Mutating a nanobody against a PemK/MazF family toxin

The target is a type II toxin-antitoxin system PemK/MazF family toxin from Betaproteobacteria.

Target sequence: MYEAGSIVLIPFPFSDLSSSKRRPVLMLTTADARNDFIAMPLTSKPQPSPSLALTAGPLPEGGHLPLASWIKTDTAFSLSTTQVIKTLGRISEENRIYCVQQFCRYLRQGR

Starting nanobody, numbered sequentially rather than by an antibody scheme: QVQLVESGGGLVQSGDSLRLSCTASGRTSNILLMGWYRQAPGKRRELVADITSGGDTDYADSVKGRFTISRDNTKDTVYLQMNSLKPEDTAVYYCNALTWETMEDYWGKGTQVTVSS

Folding the sequences together gives this model.
């Protein structure tokens, strides 16, 4: 069972390409009845606002990141749990809610 | 970048054990995940086991209970202990590393494991 706030690896691109790379994403939501969830991308490149910085090392609800990372809180997309390769860890509920709030704020402002 | 060198393959009999090693060099501090894949003739490359930078492991169902992946962070080395080997385990075994900074996969050249009955 995949919990909201989990950081997971997915194939990228999401197509049926014979060779695909893996990318980390944050699960903003758990899966719905059709096994879909809303995700935000992570990157190792420093990001301006809106974003959330994660420090290297242990994550609050389990797992570990080798380097500092940023969640891009201006970007969200839908994925299926069938695409999840591996769970890397989980951020705090406080930080998950922060990411949701940043995305909503971004949308309301229009830019 | 990251270079991966496997060792420890060979020819063994059914029921034997082998230990594979993979040593990473280059920008190894940004490695998120290391693991072992295998490819038998005429088959697709498949995951055998992997281990995260935090020490979390996963295994293919076909090897659970027989294979153990471990990591020595001081040597940037992962090991695959393969016990109770079966002819079905015959394949080329490849080391893989996923780097966090670039999100790129790196692959070793592979090491042959052959299990005779």
């Amino acid at each position: 069972m995949y919990e909201a706030g989990s950081i997971v690896l997915i194939p990228f691109p999401f197509s049926d390409l014979s060779s695909s790379k893996r990318r980390p994403v944050l699960m903003l939501t758990t899966a719905d009845a059709r096994n879909d969830f809303i995700a935000m991308p992570l990157t190792s490149k420093p990001q301006p606002s809106p974003s959330l910085a994660l420090t290297a090392g242990p994550l609050p609800e389990g797992g570990h990141l080798p380097l500092a990372s940023w969640i891009k809180t201006d970007t969200a997309f839908s994925l299926s749990t069938t695409q999840v390769i591996k769970t890397l860890g989980r951020i705090s509920e406080e930080n998950r809610i922060y990411c949701v709030q940043q995305f909503c704020r971004y949308l309301r402002q229009g830019r | 970048q990251v270079q991966l060198v496997e060792s420890g393959g060979g020819l063994v009999q059914s029921g034997d054990s082998l230990r594979l090693s993979c040593t990473a060099s280059g920008r190894t501090s940004n490695i998120l995940l290391m693991g072992w894949y295998r490819q038998a003739p005429g088959k697709r490359r498949e995951l055998v086991a992997d281990i995260t930078s935090g020490g979390d492991t996963d295994y293919a169902d076909s090897v659970k209970g027989r294979f153990t992946i471990s990591r020595d962070n001081t040597k940037d080395t992962v090991y695959l202990q393969m016990n109770s080997l079966k002819p079905e385990d015959t394949a080329v075994y490849y080391c893989n590393a996923l780097t966090w900074e670039t999100m790129e996969d790196y692959w070793g050249k592979g090491t042959q494991v052959t299990v005779s009955s």

Every structure and binding outcome here comes from computation, not measurement.

Round 1 makes D58N/D105H. Provided both mutations are present, the binder's hold on the target is predicted to loosen sharply. In the parent sequence, Asp58 in CDR2 forms a salt bridge with target Lys86, and Asp105 in CDR3 forms one with target Arg22. The variant gives up both negative charges and cannot be placed reliably on the target. The lost bridges are a likely cause, though we cannot divide the blame. The parent stays.

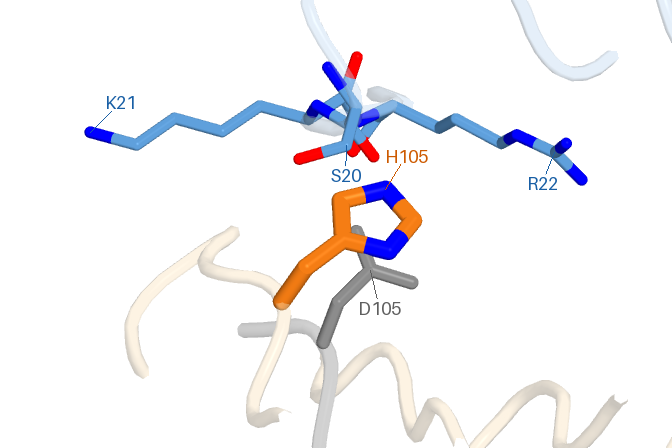
D105H near target Ser20, Lys21 and Arg22, with the old side chain gray, the new one orange and target residues blue. Only one of the repeated predictions is pictured each time, with dashes for its possible hydrogen bonds; only those that persist from model to model count as bonds in the text.

Round 2 tries L32W/E104Y, a variant thought to be less able to bind. The binder's Leu32, in CDR1, rests against target Leu9, Pro66 and Leu88, while its Glu104, in CDR3, only grazes target Lys21. No dependable pose emerges. Tryptophan may crowd that hydrophobic patch, or the lost charge may matter. Neither mutation is kept.

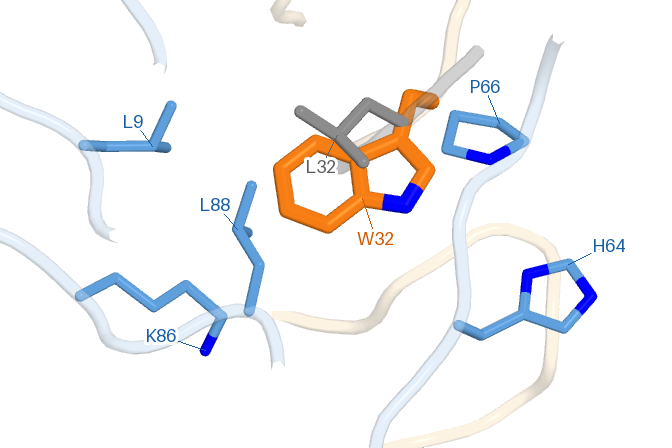
L32W among target Leu9, His64, Pro66, Lys86 and Leu88.

Note on round 3, D50I: predicted binding goes down. Asp50 in CDR2 joins Asp58 in pairing with target Lys86. Isoleucine offers the lysine's charge no partner, which probably explains the decline and the uncertain placement. Asp50 stays.

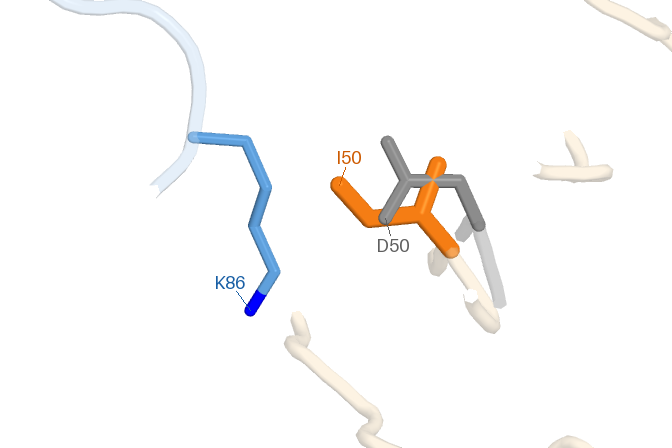
D50I beside target Lys86.

Now, when it comes to D105L in round 4, modelled binding gets worse. This isolates a position from round 1. Leucine cannot replace the binder's salt bridge to target Arg22, and the pose becomes unreliable, so that bridge appears important in its own right. We keep Asp105.

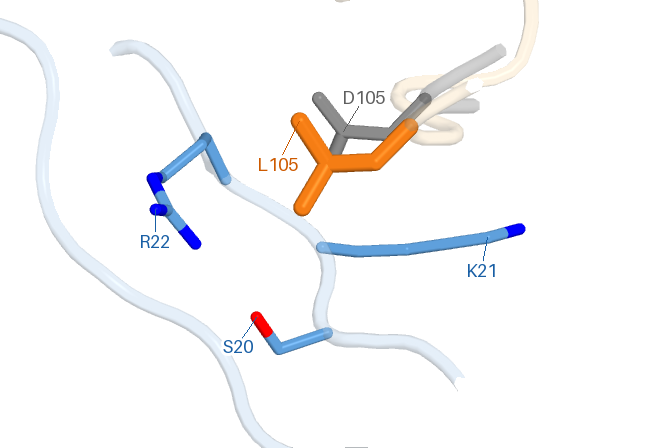
D105L near target Ser20, Lys21 and Arg22.

Round 5 combines N30F/G54K/D105L. With these present, the hold is expected to loosen greatly. In the parent, Asn30 in CDR1 lies against target Leu67, Gly54 in CDR2 skims target His64, and Asp105 pairs with target Arg22. The variant has no trustworthy pose and is dropped. It fares worse than D105L alone, suggesting that one or both of the bulkier newcomers add harm.

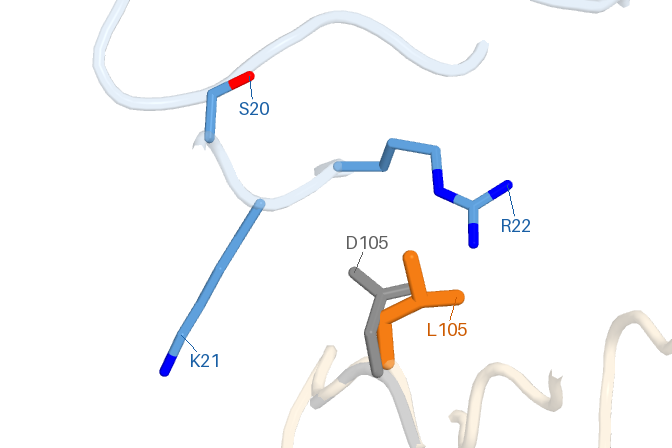
D105L near target Ser20, Lys21 and Arg22, with the variant laid onto the parent's pose.

In round 6, the L98S variant is thought to be far less able to bind. Leu98 in CDR3 leans on target Arg22. Arginine has a hydrocarbon stalk as well as a charged tip, and a small, polar serine would presumably cover it poorly. The model finds no convincing arrangement, and Leu98 remains.

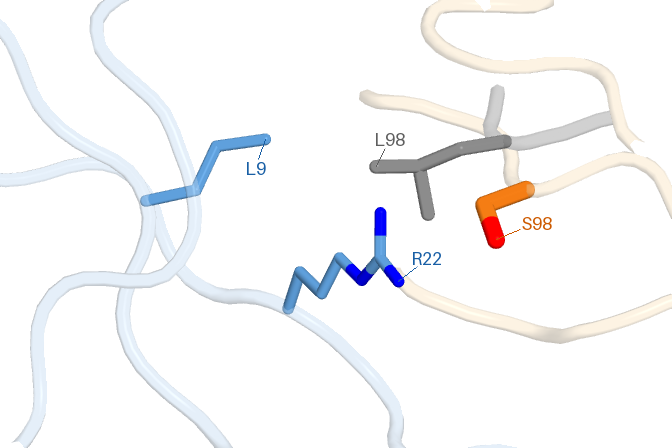
L98S near target Leu9 and Arg22.

Note on round 7, G54E: computed binding falls. The binder's Gly54 hardly reaches target His64, yet replacing it leaves the pose in doubt. So faint a contact explains little; perhaps the loop needs glycine's small size or backbone freedom. The parent is unchanged.

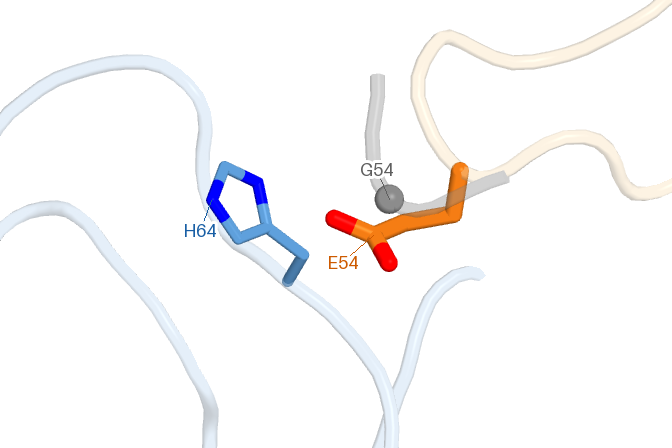
G54E beside target His64.

As for T57V in round 8, predicted binding stays about where it was. Thr57 in CDR2 brushes target Lys86, whereas valine, similar in shape, makes no lasting contact. Elsewhere, binder Glu104 gains a salt bridge to target Lys21, without net benefit. The threonine hydroxyl seems dispensable, but the mutation is not carried forward.

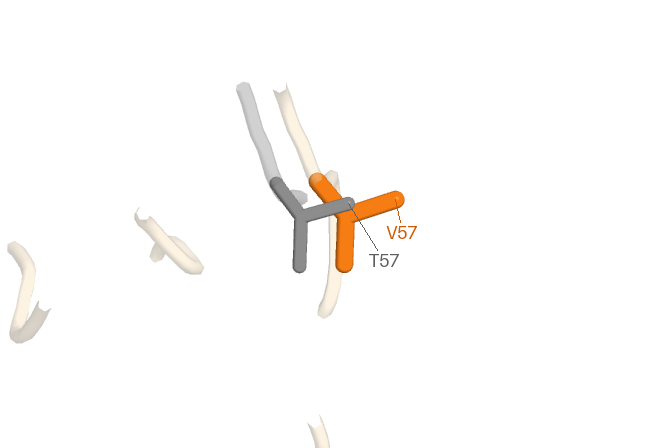
T57V, with no target residue close enough to be drawn.

Round 9 makes W100Y. Provided it is present, the hold is predicted to tighten. Trp100 in CDR3 nestles among target Pro24, Leu42, Leu65, Pro66, Leu67, Ser69 and Leu88, hydrogen bonding to Ser69. Tyrosine retains that bond and the contacts with Pro24, Pro66 and Leu67, gives up the other leucines and reaches target Ser44. Binder Met103 also settles against target Arg22. The smaller ring may fit more comfortably while still offering a polar group. This variant becomes the parent sequence.

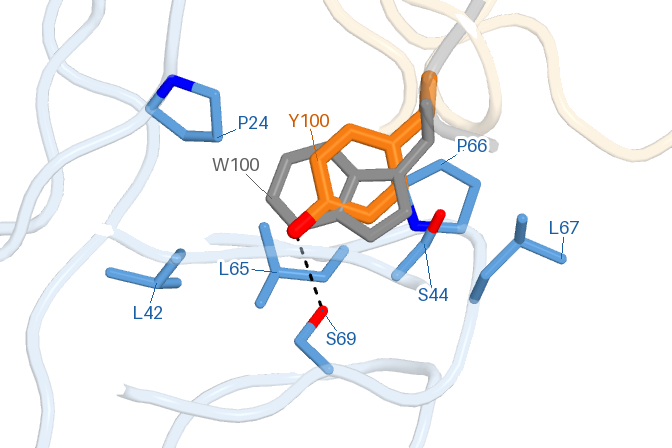
W100Y among target Pro24, Leu42, Ser44, Leu65, Pro66, Leu67 and Ser69.

In round 10, Y100L is thought to leave the binder less able to bind. Leucine touches target Pro66 and makes a backbone hydrogen bond to Ser44, but loses Pro24, Leu67 and the bond to Ser69. Elsewhere, binder Ser53, Asn96 and Leu98 gain contacts with target Pro66, Arg22 and Leu9 respectively, while binder Leu32 leaves Leu9 and Met103 leaves Arg22. The pocket apparently prefers a broad ring that can hydrogen bond, so Tyr100 stays.

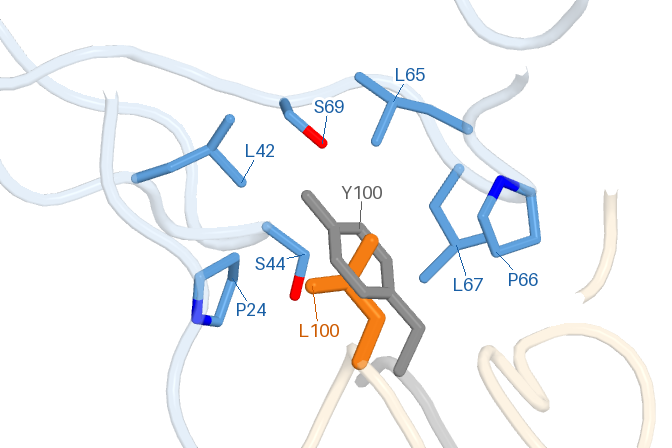
Y100L among target Pro24, Leu42, Ser44, Leu65, Pro66, Leu67 and Ser69.

Note on round 11, G54S/Y100H/D105E: predicted binding drops steeply. The mutations replace the binder's glycine by target His64, its tyrosine in the Ser69 pocket and its aspartate at Arg22. Each looks conservative, but together they yield no credible pose. Histidine may underfill the pocket or glutamate may overshoot its partner; none is tested alone, and none is kept.

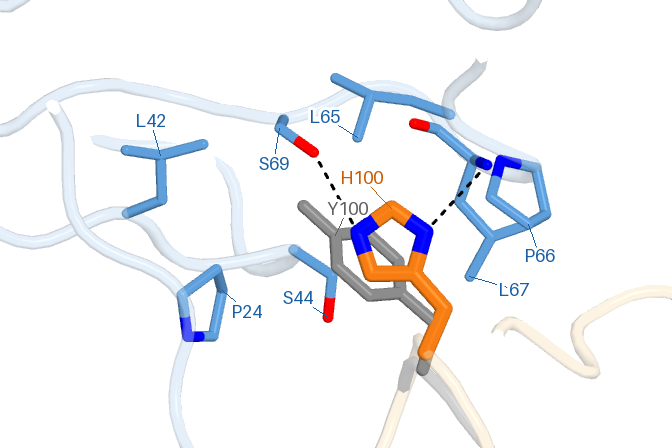
Y100H among target Pro24, Leu42, Ser44, Leu65, Pro66, Leu67 and Ser69.

When it comes to L32R in round 12, computed binding gets much worse. Arginine brings a charge to where the binder's leucine meets the nonpolar target residues Leu9, Pro66 and Leu88, and the placement becomes uncertain. Read with round 2, this suggests the patch suits a medium-sized hydrophobic side chain. Leu32 is retained.

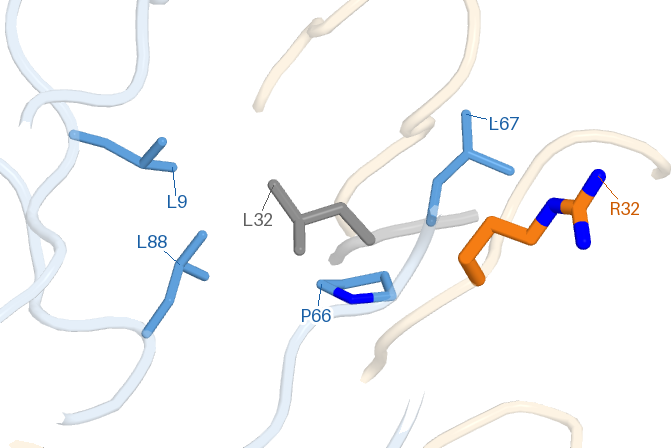
L32R near target Leu9, Pro66, Leu67 and Leu88.

Round 13 makes N30S, and with it the hold is expected to tighten. In the current parent, Asn30 only grazes target Pro66 and Leu67; serine sits properly against Leu67. Binder Asn96 gains a hydrogen bond to target Arg22 and Glu104 a salt bridge to target Lys21, while binder Leu32 and Met103 lose touch with Leu9 and Arg22 respectively. A smaller side chain may let the loops settle better. N30S joins W100Y in the parent.

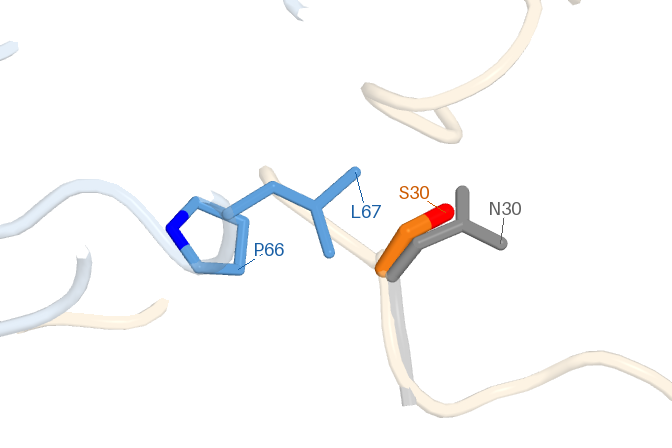
N30S beside target Pro66 and Leu67.

In round 14, the T99L/E101S variant is thought to be better able to bind. Both positions lie in CDR3, and residue 99 has no persistent target contact before or after. Glu101 only skims target Ser44 and Leu67, whereas Ser101 makes a backbone hydrogen bond to target Lys45. Binder Asn96 loses its bond to target Arg22. The new bond may help, but neither mutation can claim the credit alone. Both are carried forward.

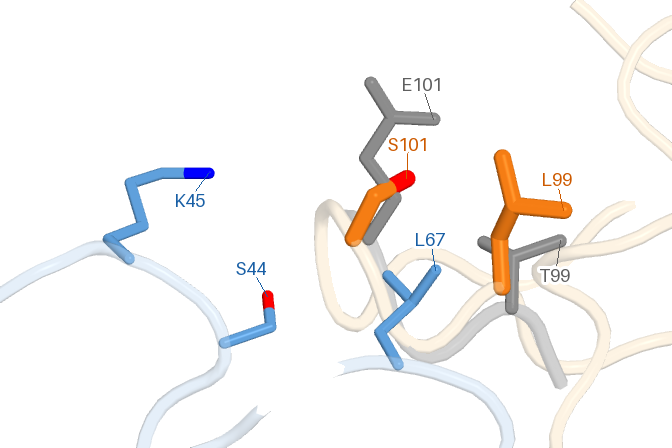
E101S and T99L near target Ser44, Lys45 and Leu67.

Note on round 15, S29G/S53I/L98R: modelled binding falls a long way. In the parent, Ser29 in CDR1 brushes target Pro66, Ser53 in CDR2 hydrogen bonds to target His64, and Leu98 now only lightly touches target Leu9 and Arg22. The variant has no reliable pose. Losing the serine's bond and setting one arginine against another are both plausible causes. The parent stands.

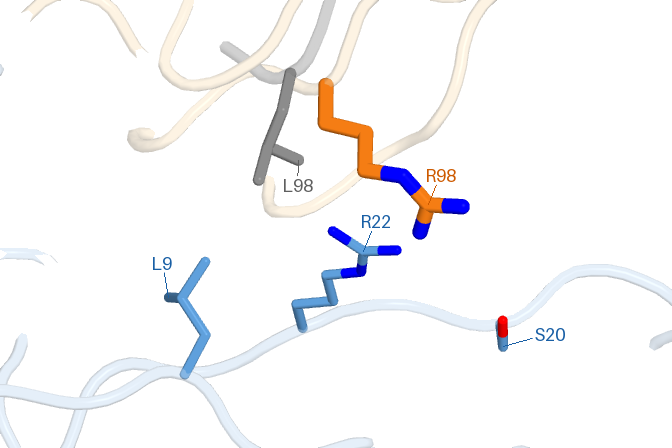
L98R near target Leu9, Ser20 and Arg22.

Now, with M34V/G55D/T102N in round 16, predicted binding gets better. These positions, in CDR1, CDR2 and CDR3 respectively, make no sustained target contact before or after. Elsewhere, binder Asp50 adds close packing against target Lys86, and Asn96 regains its hydrogen bond to target Arg22. The effect is presumably indirect, and the contacts do not reveal which mutation is responsible. All are kept.

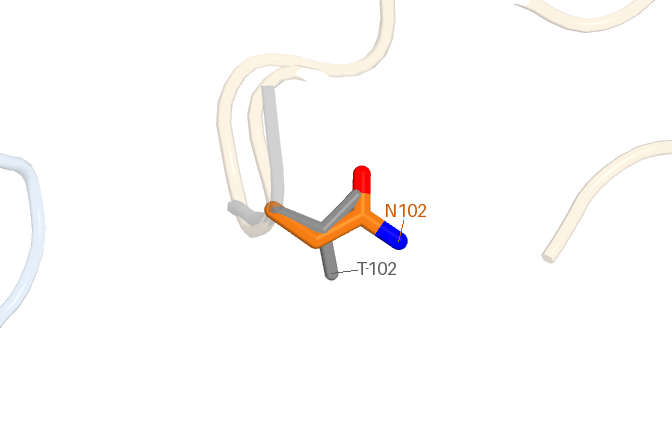
T102N, with no target residue close enough to be drawn.

The best design therefore carries N30S/M34V/G55D/T99L/W100Y/E101S/T102N. It is predicted to bind far better than the starting nanobody, with a confidently modelled interface.

Final sequence: QVQLVESGGGLVQSGDSLRLSCTASGRTSSILLVGWYRQAPGKRRELVADITSGDDTDYADSVKGRFTISRDNTKDTVYLQMNSLKPEDTAVYYCNALLYSNMEDYWGKGTQVTVSS

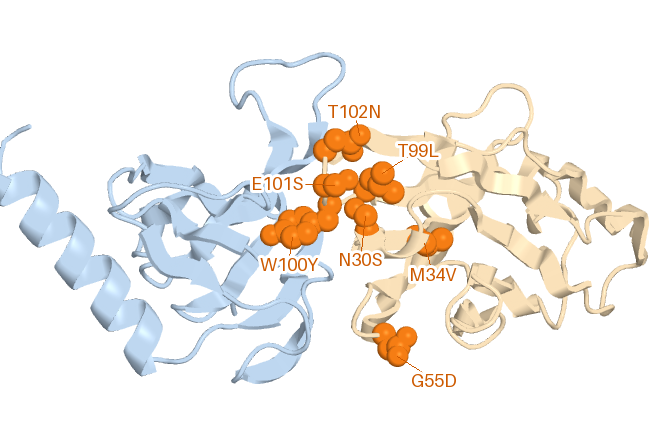
The whole final complex, with the target pale blue, the binder pale orange and side chains that differ from the start as orange spheres.

The predictions favor a binder that meets this target's positive charges with acidic side chains: Asp50 and Asp58 at target Lys86, Asp105 at target Arg22 and, less firmly established, Glu104 at target Lys21. They also favor nonpolar cover nearby, with binder Leu33 against Lys86, Leu98 against Leu9 and Arg22, and Leu32 against Pro66 and Leu88.

At binder position 100, they favor tyrosine over tryptophan or leucine, lying against target Ser44, Leu65, Pro66 and Leu67 and hydrogen bonding to Ser69. Small residues appear to suit the edges: serine at binder position 30, glycine at 54, Ser53 bonding to target His64 and Ser101 to target Lys45. The changes to avoid, on these predictions, are neutralizing the interface aspartates, putting charge or possibly bulk at position 32, replacing Leu98 with a polar residue, and enlarging Gly54.